User: The target is a tetratricopeptide repeat protein from Acinetobacter.

Target sequence: MFKIHNLFDKFHLLVSDDQLPIQSTEAMDEFLEAQHYQDLLQQHPEQTLEYNYQRNALWNYLSAASRGYPEAQYQLALCYLHGQLGLKQDITQAKKWLELAASHGHLSAQQVLDHQFQQSYFS

Starting minibinder: SEEEEEEEEEEVSDEDIKELVKEVLKLAKTNREMRRALEIYPLVPDEELKKRLLKDFLIDFFAKYFPPYMSEKMREKIAKRLVERLAEELKAQ

The predicted pose of the binder on its target:
């Protein structure tokens, strides 16, 4: 039985050569990866993989949405609206992400705001 | 009820956890994957969910660094303690 301290030191050394984040294209790639995992959930509802697919899809949507990718913001909002990917339904979060997507020009997000949340356009 | 009350005498001190937290925060400055995880964490308002997401990320991230003899239960305990400390660090600012 070894102390975690040894793992700690080795881990620090092994990962120190990682490069700085590089690509502005990551949001689209993350969105597509989230879609992939979500598709896998639909095709393979096996219990041992379900949690991993949900987590990976959610991680990628969150990351892409935080980078401003409107389609990811929209999909994340739908996940909050319908309680998908292990999220509890959260109307406040759903509205928040819909507003962000709409502010970036996402038409379906604006339509959901207009019809389900009675979102008024500020004049 | 024997679930989390089992007496697994693993040598994981609070000081070891504090050292790991420092290394995770340092790593987040140069490692894209760790940085992303810590940036995502505050975006989730559900405290239980975000702690679970970060815990599972840390378990996966450290999978090839944990000693092979370390049980899944012990890995989860370490990750949970890391998350509690990281949550305090991220909330402070």
């Amino acid at each position: 039985m070894f102390k975690i301290h040894n793992l700690f030191d080795k881990f620090h050394l092994l990962v120190s050569d990682d490069q700085l984040p590089i690509q502005s294209t990551e949001a689209m790639d993350e969105f597509l990866e989230a879609q992939h995992y979500q598709d896998l959930l639909q095709q393979h509802p096996e219990q041992t993989l379900e949690y991993n697919y949900q987590r990976n899809a959610l991680w990628n949507y969150l990351s892409a949405a935080s980078r401003g990718y409107p389609e990811a913001q929209y999909q994340l909002a739908l996940c909050y609206l319908h309680g998908q990917l292990g999220l509890k339904q959260d109307i406040t979060q759903a509205k928040k992400w819909l507003e962000l997507a709409a502010s970036h020009g996402h038409l379906s997000a604006q339509q959901v705001l207009d019809h389900q949340f009675q979102q008024s356009y500020f004049s | 009820s024997e679930e989390e009350e089992e007496e697994e005498e693993e040598e994981v001190s609070d000081e070891d956890i504090k050292e790991l937290v420092k290394e995770v925060l340092k790593l987040a400055k140069t490692n894209r994957e760790m940085r992303r995880a810590l940036e995502i964490y505050p975006l989730v308002p559900d405290e239980e969910l975000k702690k679970r997401l970060l815990k599972d990320f840390l378990i996966d991230f450290f999978a090839k660094y944990f000693p092979p003899y370390m049980s899944e239960k012990m890995r989860e305990k370490i990750a949970k303690r890391l998350v509690e400390r990281l949550a305090e660090e991220l909330k402070a600012q």

Model: All structures and effects described here come from computational prediction, so real binding may differ.

User: The binder's Leu53, in helix 4, rests against the target's Leu58 and Trp59. What does L53G do?

Model: The variant is predicted to bind far worse, and it cannot be placed reliably on the target. Glycine probably leaves a hydrophobic gap and loosens the helix. The starting design remains the template, the best design so far, on which changes are made.

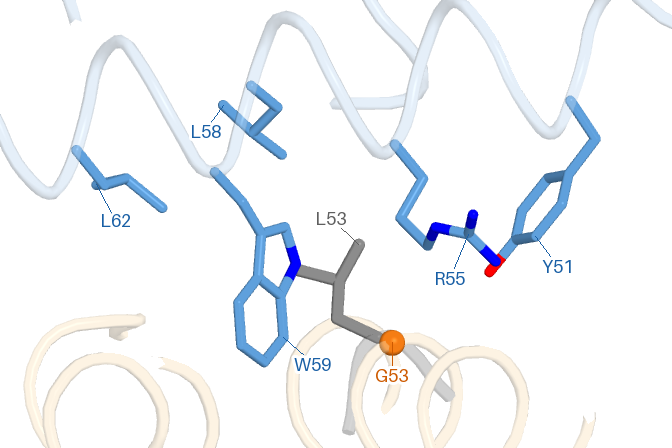
L53G near the target's Leu58 and Trp59, with the old side chain gray, the new one orange and target residues blue. Each close-up shows one of several predicted models, with close polar atoms joined by dashes; the discussion ignores those that don't recur across predictions.

User: Ile40, in helix 3, contacts the target's Trp59, Leu62 and Ser63. What about I40V?

Model: This is expected to be a weaker binder, so Ile40 stays. Valine keeps Trp59 and Ser63 but no longer reaches Leu62, suggesting that isoleucine's extra carbon helps fill the site.

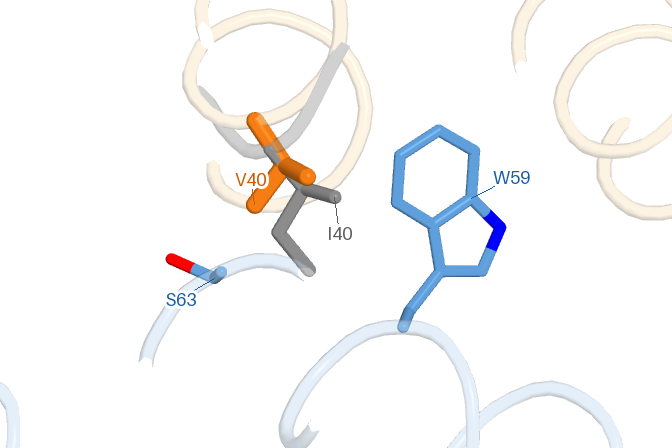
I40V with the target's Trp59 and Ser63, the old binder laid onto the new pose.

User: Next are E9K, L20H, R36M and L43M together. Glu9 has no steady partner on the target, Leu20 touches Ile4 and Phe8, Arg36 meets Ser63 and forms a salt bridge with Glu30, and Leu43 grazes Leu62, Ser66 and Gln93.

Model: The predicted effect is strongly negative, leaving the binder's position uncertain. Losing the salt bridge or putting polar histidine against a hydrophobic patch could be responsible, but neither is isolated. All are discarded.

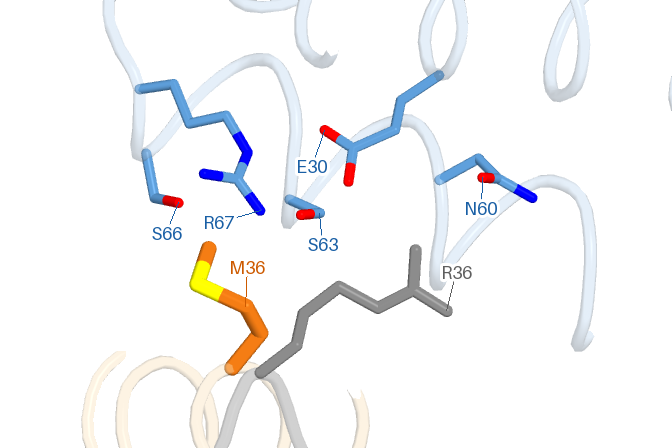
R36M near the target's Glu30 and Ser63, the variant laid onto the earlier pose.

User: And E19R, E23Y, L49I and L53I? Glu19 has no regular contact, Glu23 hydrogen-bonds to the target's His12, Leu49 touches its Leu87, and Leu53 its Leu58 and Trp59.

Model: This variant is predicted to bind much worse and is dropped. No dependable arrangement emerges. Isoleucine branches close to the backbone and may fit poorly where the leucines sat, though the other changes could matter as much.

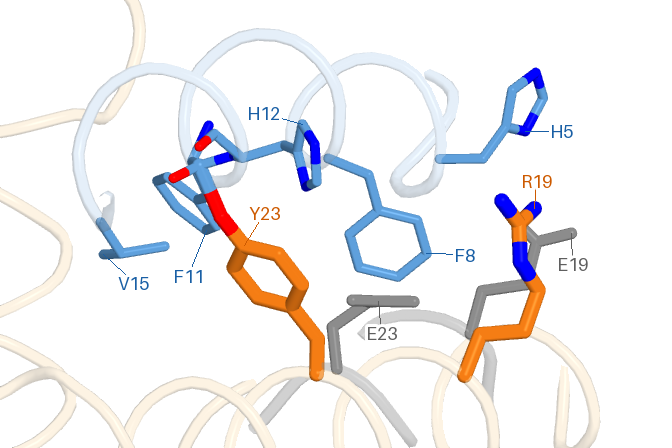
E23Y and E19R near the target's Phe8, Phe11 and His12.

User: What about E8A with E23R? Glu8, in helix 1, makes no lasting contact, while Glu23, in helix 2, bonds to the target's His12.

Model: The pair is expected to make a stronger binder and becomes the template. Ala8 remains out of contact. Arg23 lies against the target's Phe8 and Phe11 and hydrogen-bonds to the Phe8 backbone. Its long chain and polar tip plausibly suit this aromatic patch, although Ala8 may contribute too.

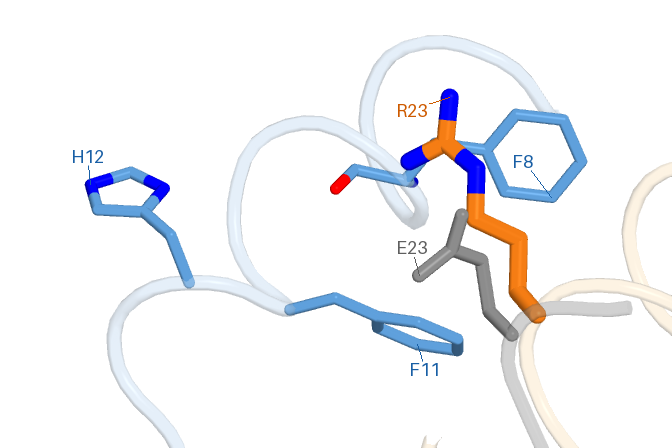
E23R with the target's Phe8, Phe11 and His12.

User: Pro42, in helix 3, has no steady contact with the target. How does P42K fare?

Model: It is predicted to bind better and is carried forward. Lys42 has no partner either, but the binder's Leu43 now reaches the target's Trp97, and its Val12 reaches Ile4. Removing a proline may let the helix settle into a better shape.

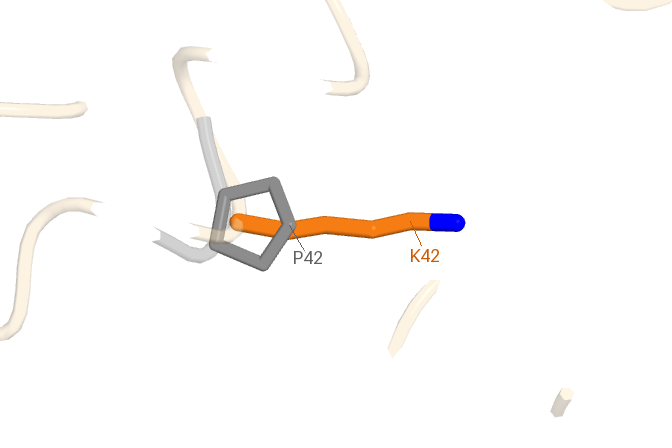
P42K, with no target residue close enough to draw.

User: Next, K29R and L49M. Lys29 brushes the target's Asp18, and Leu49 now touches its Leu58.

Model: Predicted binding is about the same, so the template stands. Arg29 still only brushes Asp18, while Met49 adds the target's Gly86 and Leu87. Contacts lost with Ile4 and Leu7 may offset that gain.

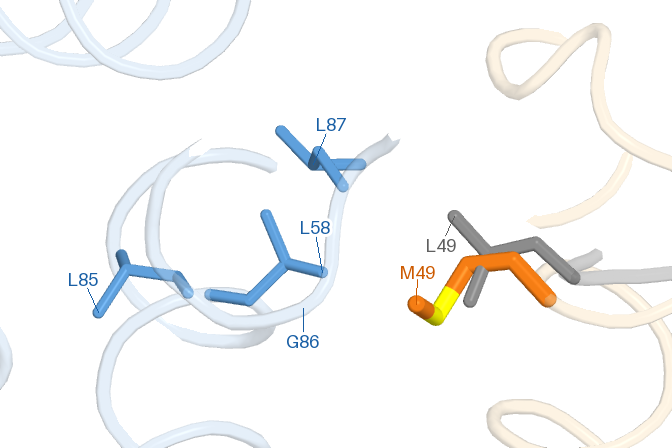
L49M with the target's Leu58, Gly86 and Leu87.

User: What about T30R and L43R? Thr30 makes backbone hydrogen bonds with the target's Ser16 and Asp17, and Leu43 lies against its Ser66 and Trp97.

Model: The result is expected to be a much weaker binder and is rejected. Arg30 preserves the backbone bonds, whereas Arg43 keeps Ser66 but loses Trp97. That points toward a poorly placed charge at 43, without proving it.

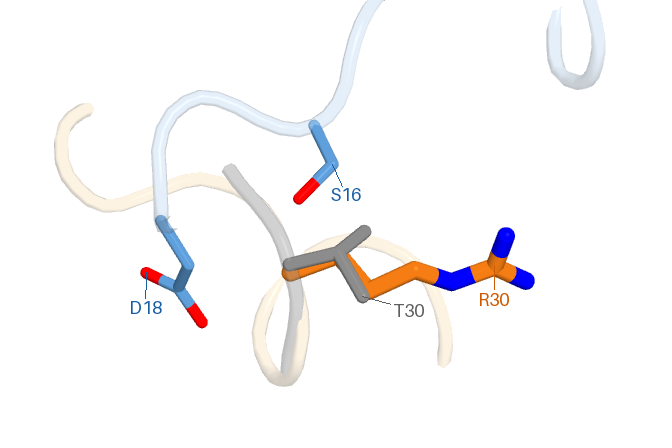
T30R with the target's Ser16 and Asp18.

User: Now V24W, E33R, L43V and P45Y. On the target, Val24 skims Phe11, Glu33 skims Asp17, Leu43 touches Ser66 and Trp97, and Pro45 touches Gln93.

Model: The predicted effect is negative, and none is kept. Val43 and Tyr45 retain the old partners, while Trp24 and Arg33 make only marginal contact. The binder's Thr30 and Arg32 lose backbone bonds to the target's Ser16–Asp17 loop, but the contacts identify no clear cause.

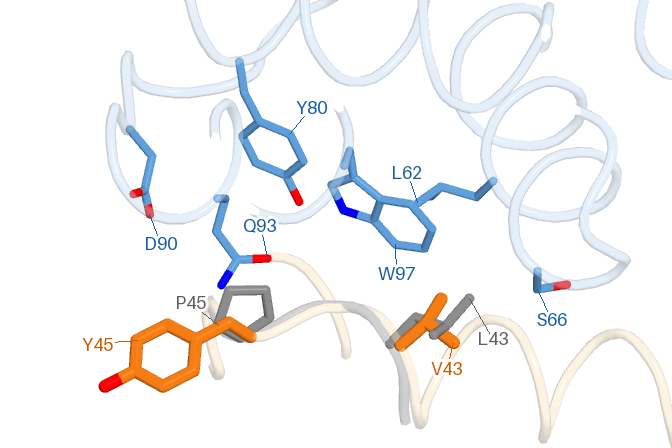
L43V and P45Y near the target's Ser66, Gln93 and Trp97.

User: Tyr65, in helix 4, rests on the target's Lys10 and Leu14. What does Y65E do?

Model: The predicted effect is neutral, and tyrosine stays. Glu65 touches the target's Leu7 and Phe11 instead, so an aromatic ring seems dispensable here.

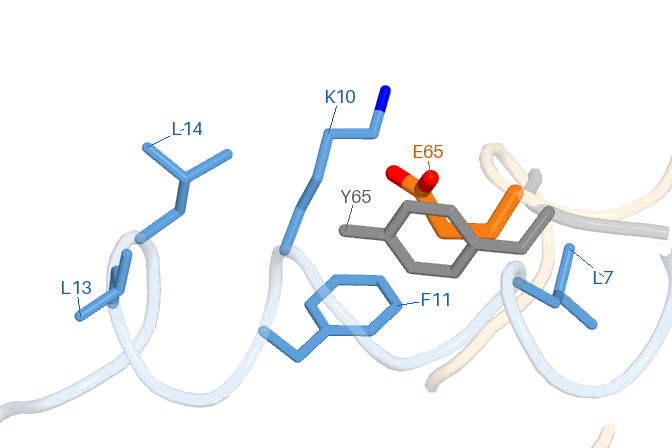
Y65E near the target's Leu7, Lys10, Phe11 and Leu14.

User: And L20M? Leu20, in helix 2, currently meets the target's Ile4, Phe8 and Phe11.

Model: It is expected to bind about as well, leaving the template unchanged. Methionine keeps Ile4 and Phe8 but loses Phe11. A flexible hydrophobic chain of similar size apparently serves this patch adequately.

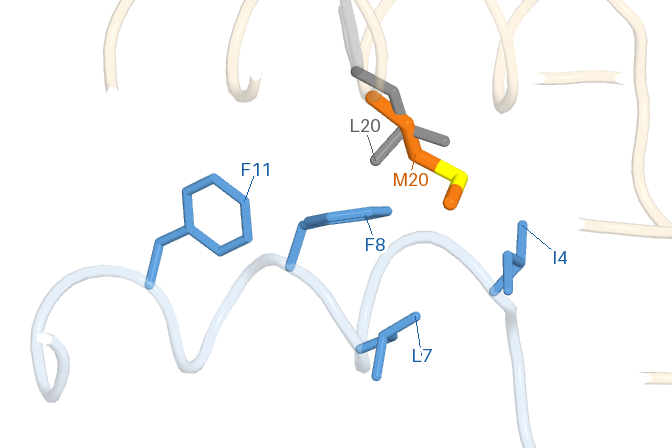
L20M near the target's Ile4, Phe8 and Phe11.

User: Consider D16Y, R32Y, D56M and D60Q. Asp16 touches the target's Ile4, and Arg32 has a salt bridge and backbone bond with its Asp17. Asp56 hydrogen-bonds to its Tyr51 and pairs with its Arg55, which Asp60 grazes.

Model: This combination is predicted to bind far worse and is set aside. The binder shifts. Tyr16 adds the target's Phe8 and Met56 touches Arg55 and Trp59, but Tyr32 and Gln60 only skim the surface. The salt bridges at 32 and 56 disappear, a likely cost that cannot be assigned to either alone.

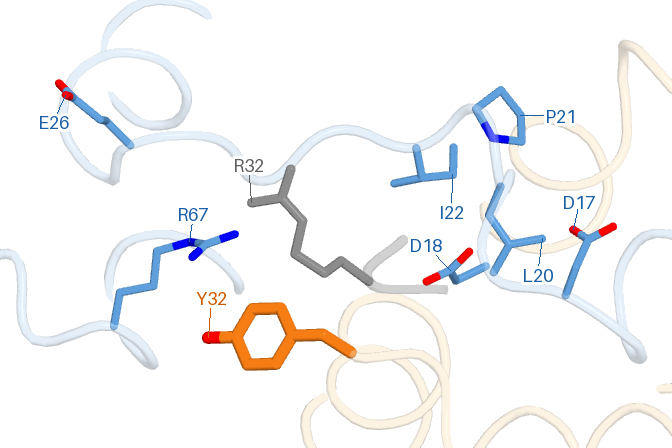
R32Y near the target's Asp17, Asp18 and Arg67.

User: What about E11Y, E39I, E72P and I78F? The glutamates have no steady contacts, and Ile78, in helix 5, touches the target's Ile4.

Model: The predicted effect is positive, making this the new template. Phe78 spans the target's Ile4 and Leu7, Tyr11 brushes Phe2, Ile39 brushes Ser66, and Pro72 has no partner. Broader hydrophobic coverage may help, as might shedding negative charge, but credit belongs to the group.

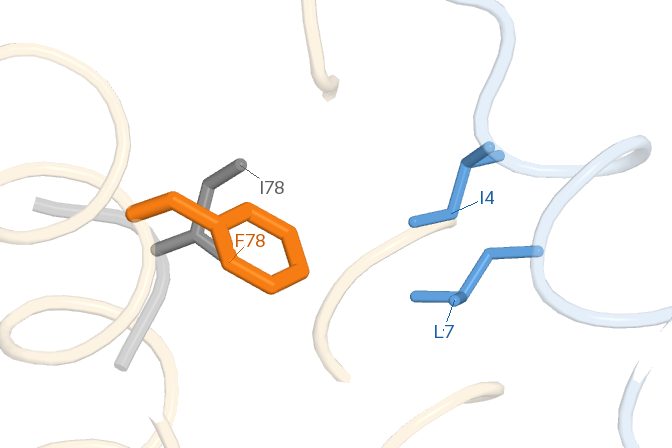
I78F with the target's Ile4 and Leu7.

User: Phe61, in helix 4, contacts the target's Leu14. How does F61W compare?

Model: Predicted binding hardly changes, so Phe61 stays. Tryptophan adds the target's Phe11, but the binder's Phe62 loses that same partner and its Phe78 loses Leu7. The larger ring seems merely to redistribute contacts.

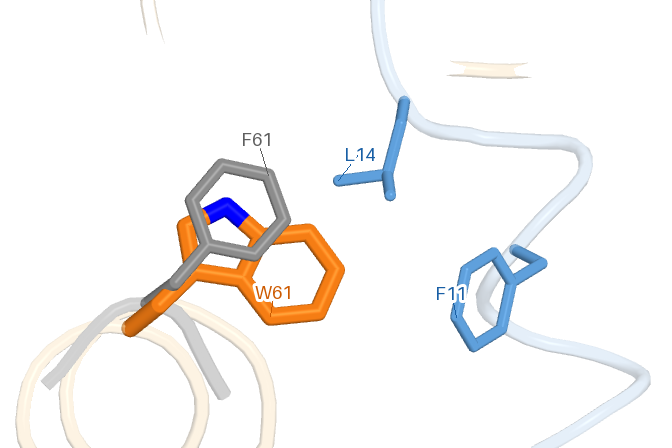
F61W with the target's Phe11 and Leu14.

User: Next are L20Y, I40T, Y65D and Y69I. On the target, Leu20 touches Phe8 and Phe11; Ile40 touches Trp59, Leu62 and Ser63; and Tyr65 touches Leu7, Lys10 and Leu14. Tyr69 covers Met1 and Phe2 and bonds to the Met1 backbone.

Model: A far weaker binder is expected, with no trustworthy placement, and the template holds. Small, polar threonine at 40 is a suspect, since even valine is unfavorable there, but the other changes may share the blame.

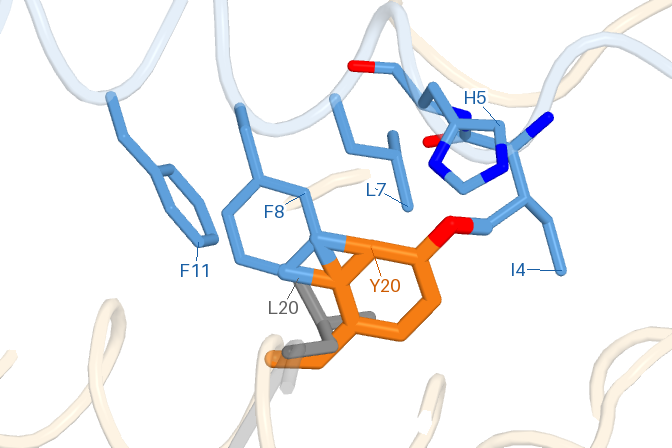
L20Y near the target's Ile4, Phe8 and Phe11.

User: What about I40Y alone, where isoleucine meets the target's Trp59, Leu62 and Ser63?

Model: It is predicted to bind much worse, so isoleucine remains. Tyrosine keeps Trp59 and Ser63, reaches Glu30 and hydrogen-bonds to Asn60, but loses Leu62, and the binder shifts. Together with valine, this suggests a site that needs a closely matched shape.

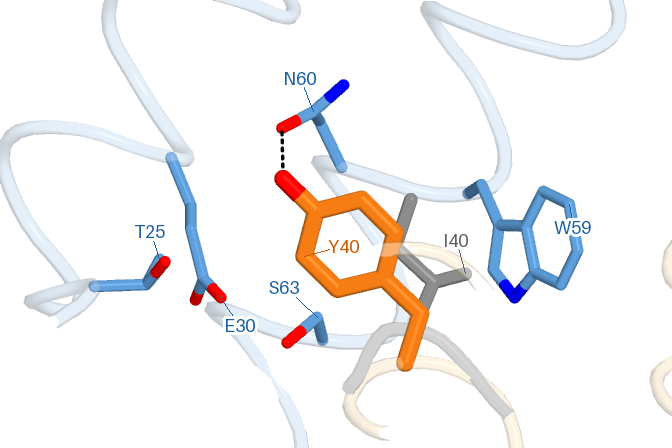
I40Y with the target's Glu30, Trp59, Asn60 and Ser63, the old binder laid onto the new pose.

User: Asp60, in helix 4, now has no steady target contact. What does D60E do?

Model: The expected effect is negligible, and the change is not adopted. Glutamate keeps the charge and likewise finds no partner.

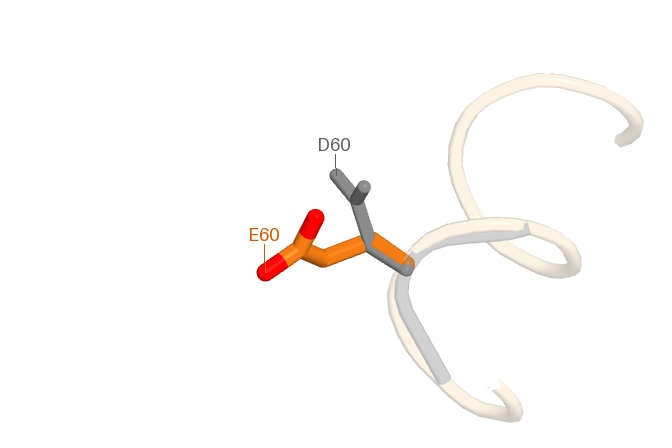
D60E, with no target residue close enough to draw.

User: And R52E? Arg52, also in helix 4, leans on the target's Tyr51.

Model: Binding is predicted to stay about level, so Arg52 is retained. Glu52 only grazes the target's Tyr51 and Arg55, which may explain why reversing the charge matters little. Backbone bonds to Ser16 and Asp17 also vanish while one forms to Asp18, suggesting some freedom along that loop.

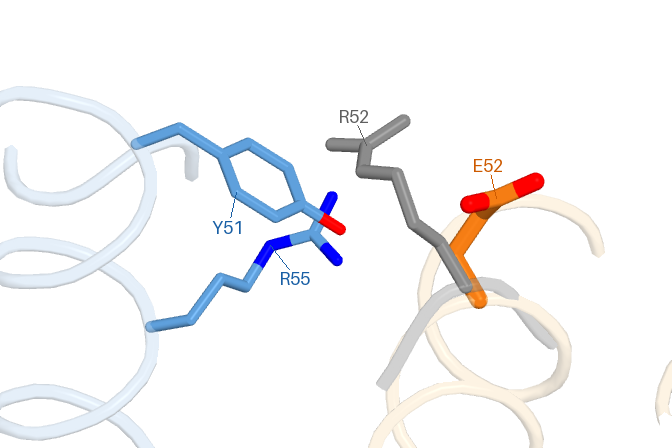
R52E near the target's Tyr51 and Arg55.

User: Which design is best overall, and what does this target want?

Model: The best carries E8A, E11Y, E23R, E39I, P42K, E72P and I78F. It is predicted to bind far better than the start, with a confidently modelled interface.

Final sequence: SEEEEEEAEEYVSDEDIKELVKRVLKLAKTNREMRRALIIYKLVPDEELKKRLLKDFLIDFFAKYFPPYMSPKMREKFAKRLVERLAEELKAQ

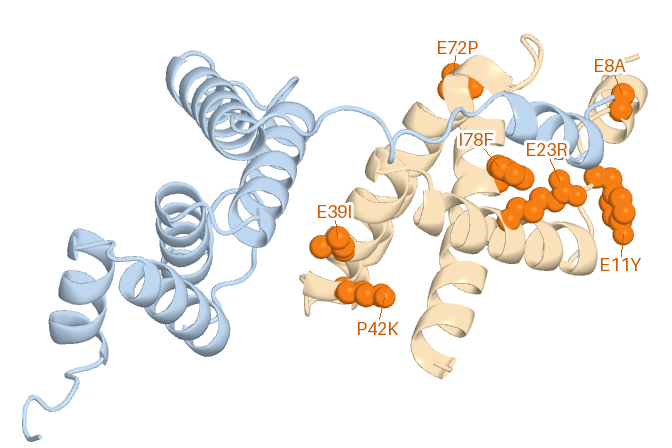
The final complex, with the target pale blue, the binder pale orange and side chains that differ from the start as orange spheres.

The predictions favor well-fitted hydrophobic side chains on two target surfaces. Around the target's Trp59 and Leu62, they favor isoleucine at binder position 40 and leucine at 53, with Leu43 reaching the nearby Trp97. The target's N-terminal stretch, from Phe2 to Leu14, takes leucine or methionine at 20, a long arginine at 23, and aromatic rings at 61, 62, 69 and 78, while 65 is more tolerant.

Polar contacts appear worth keeping between the binder's Arg32 and Arg35 and the target's Asp17 and Asp18, and between the binder's Asp56 and the target's Tyr51 and Arg55, though none is tested alone. The predictions argue against glycine at 53, proline at 42, shrinking or enlarging Ile40 and, less certainly, a charge at 43.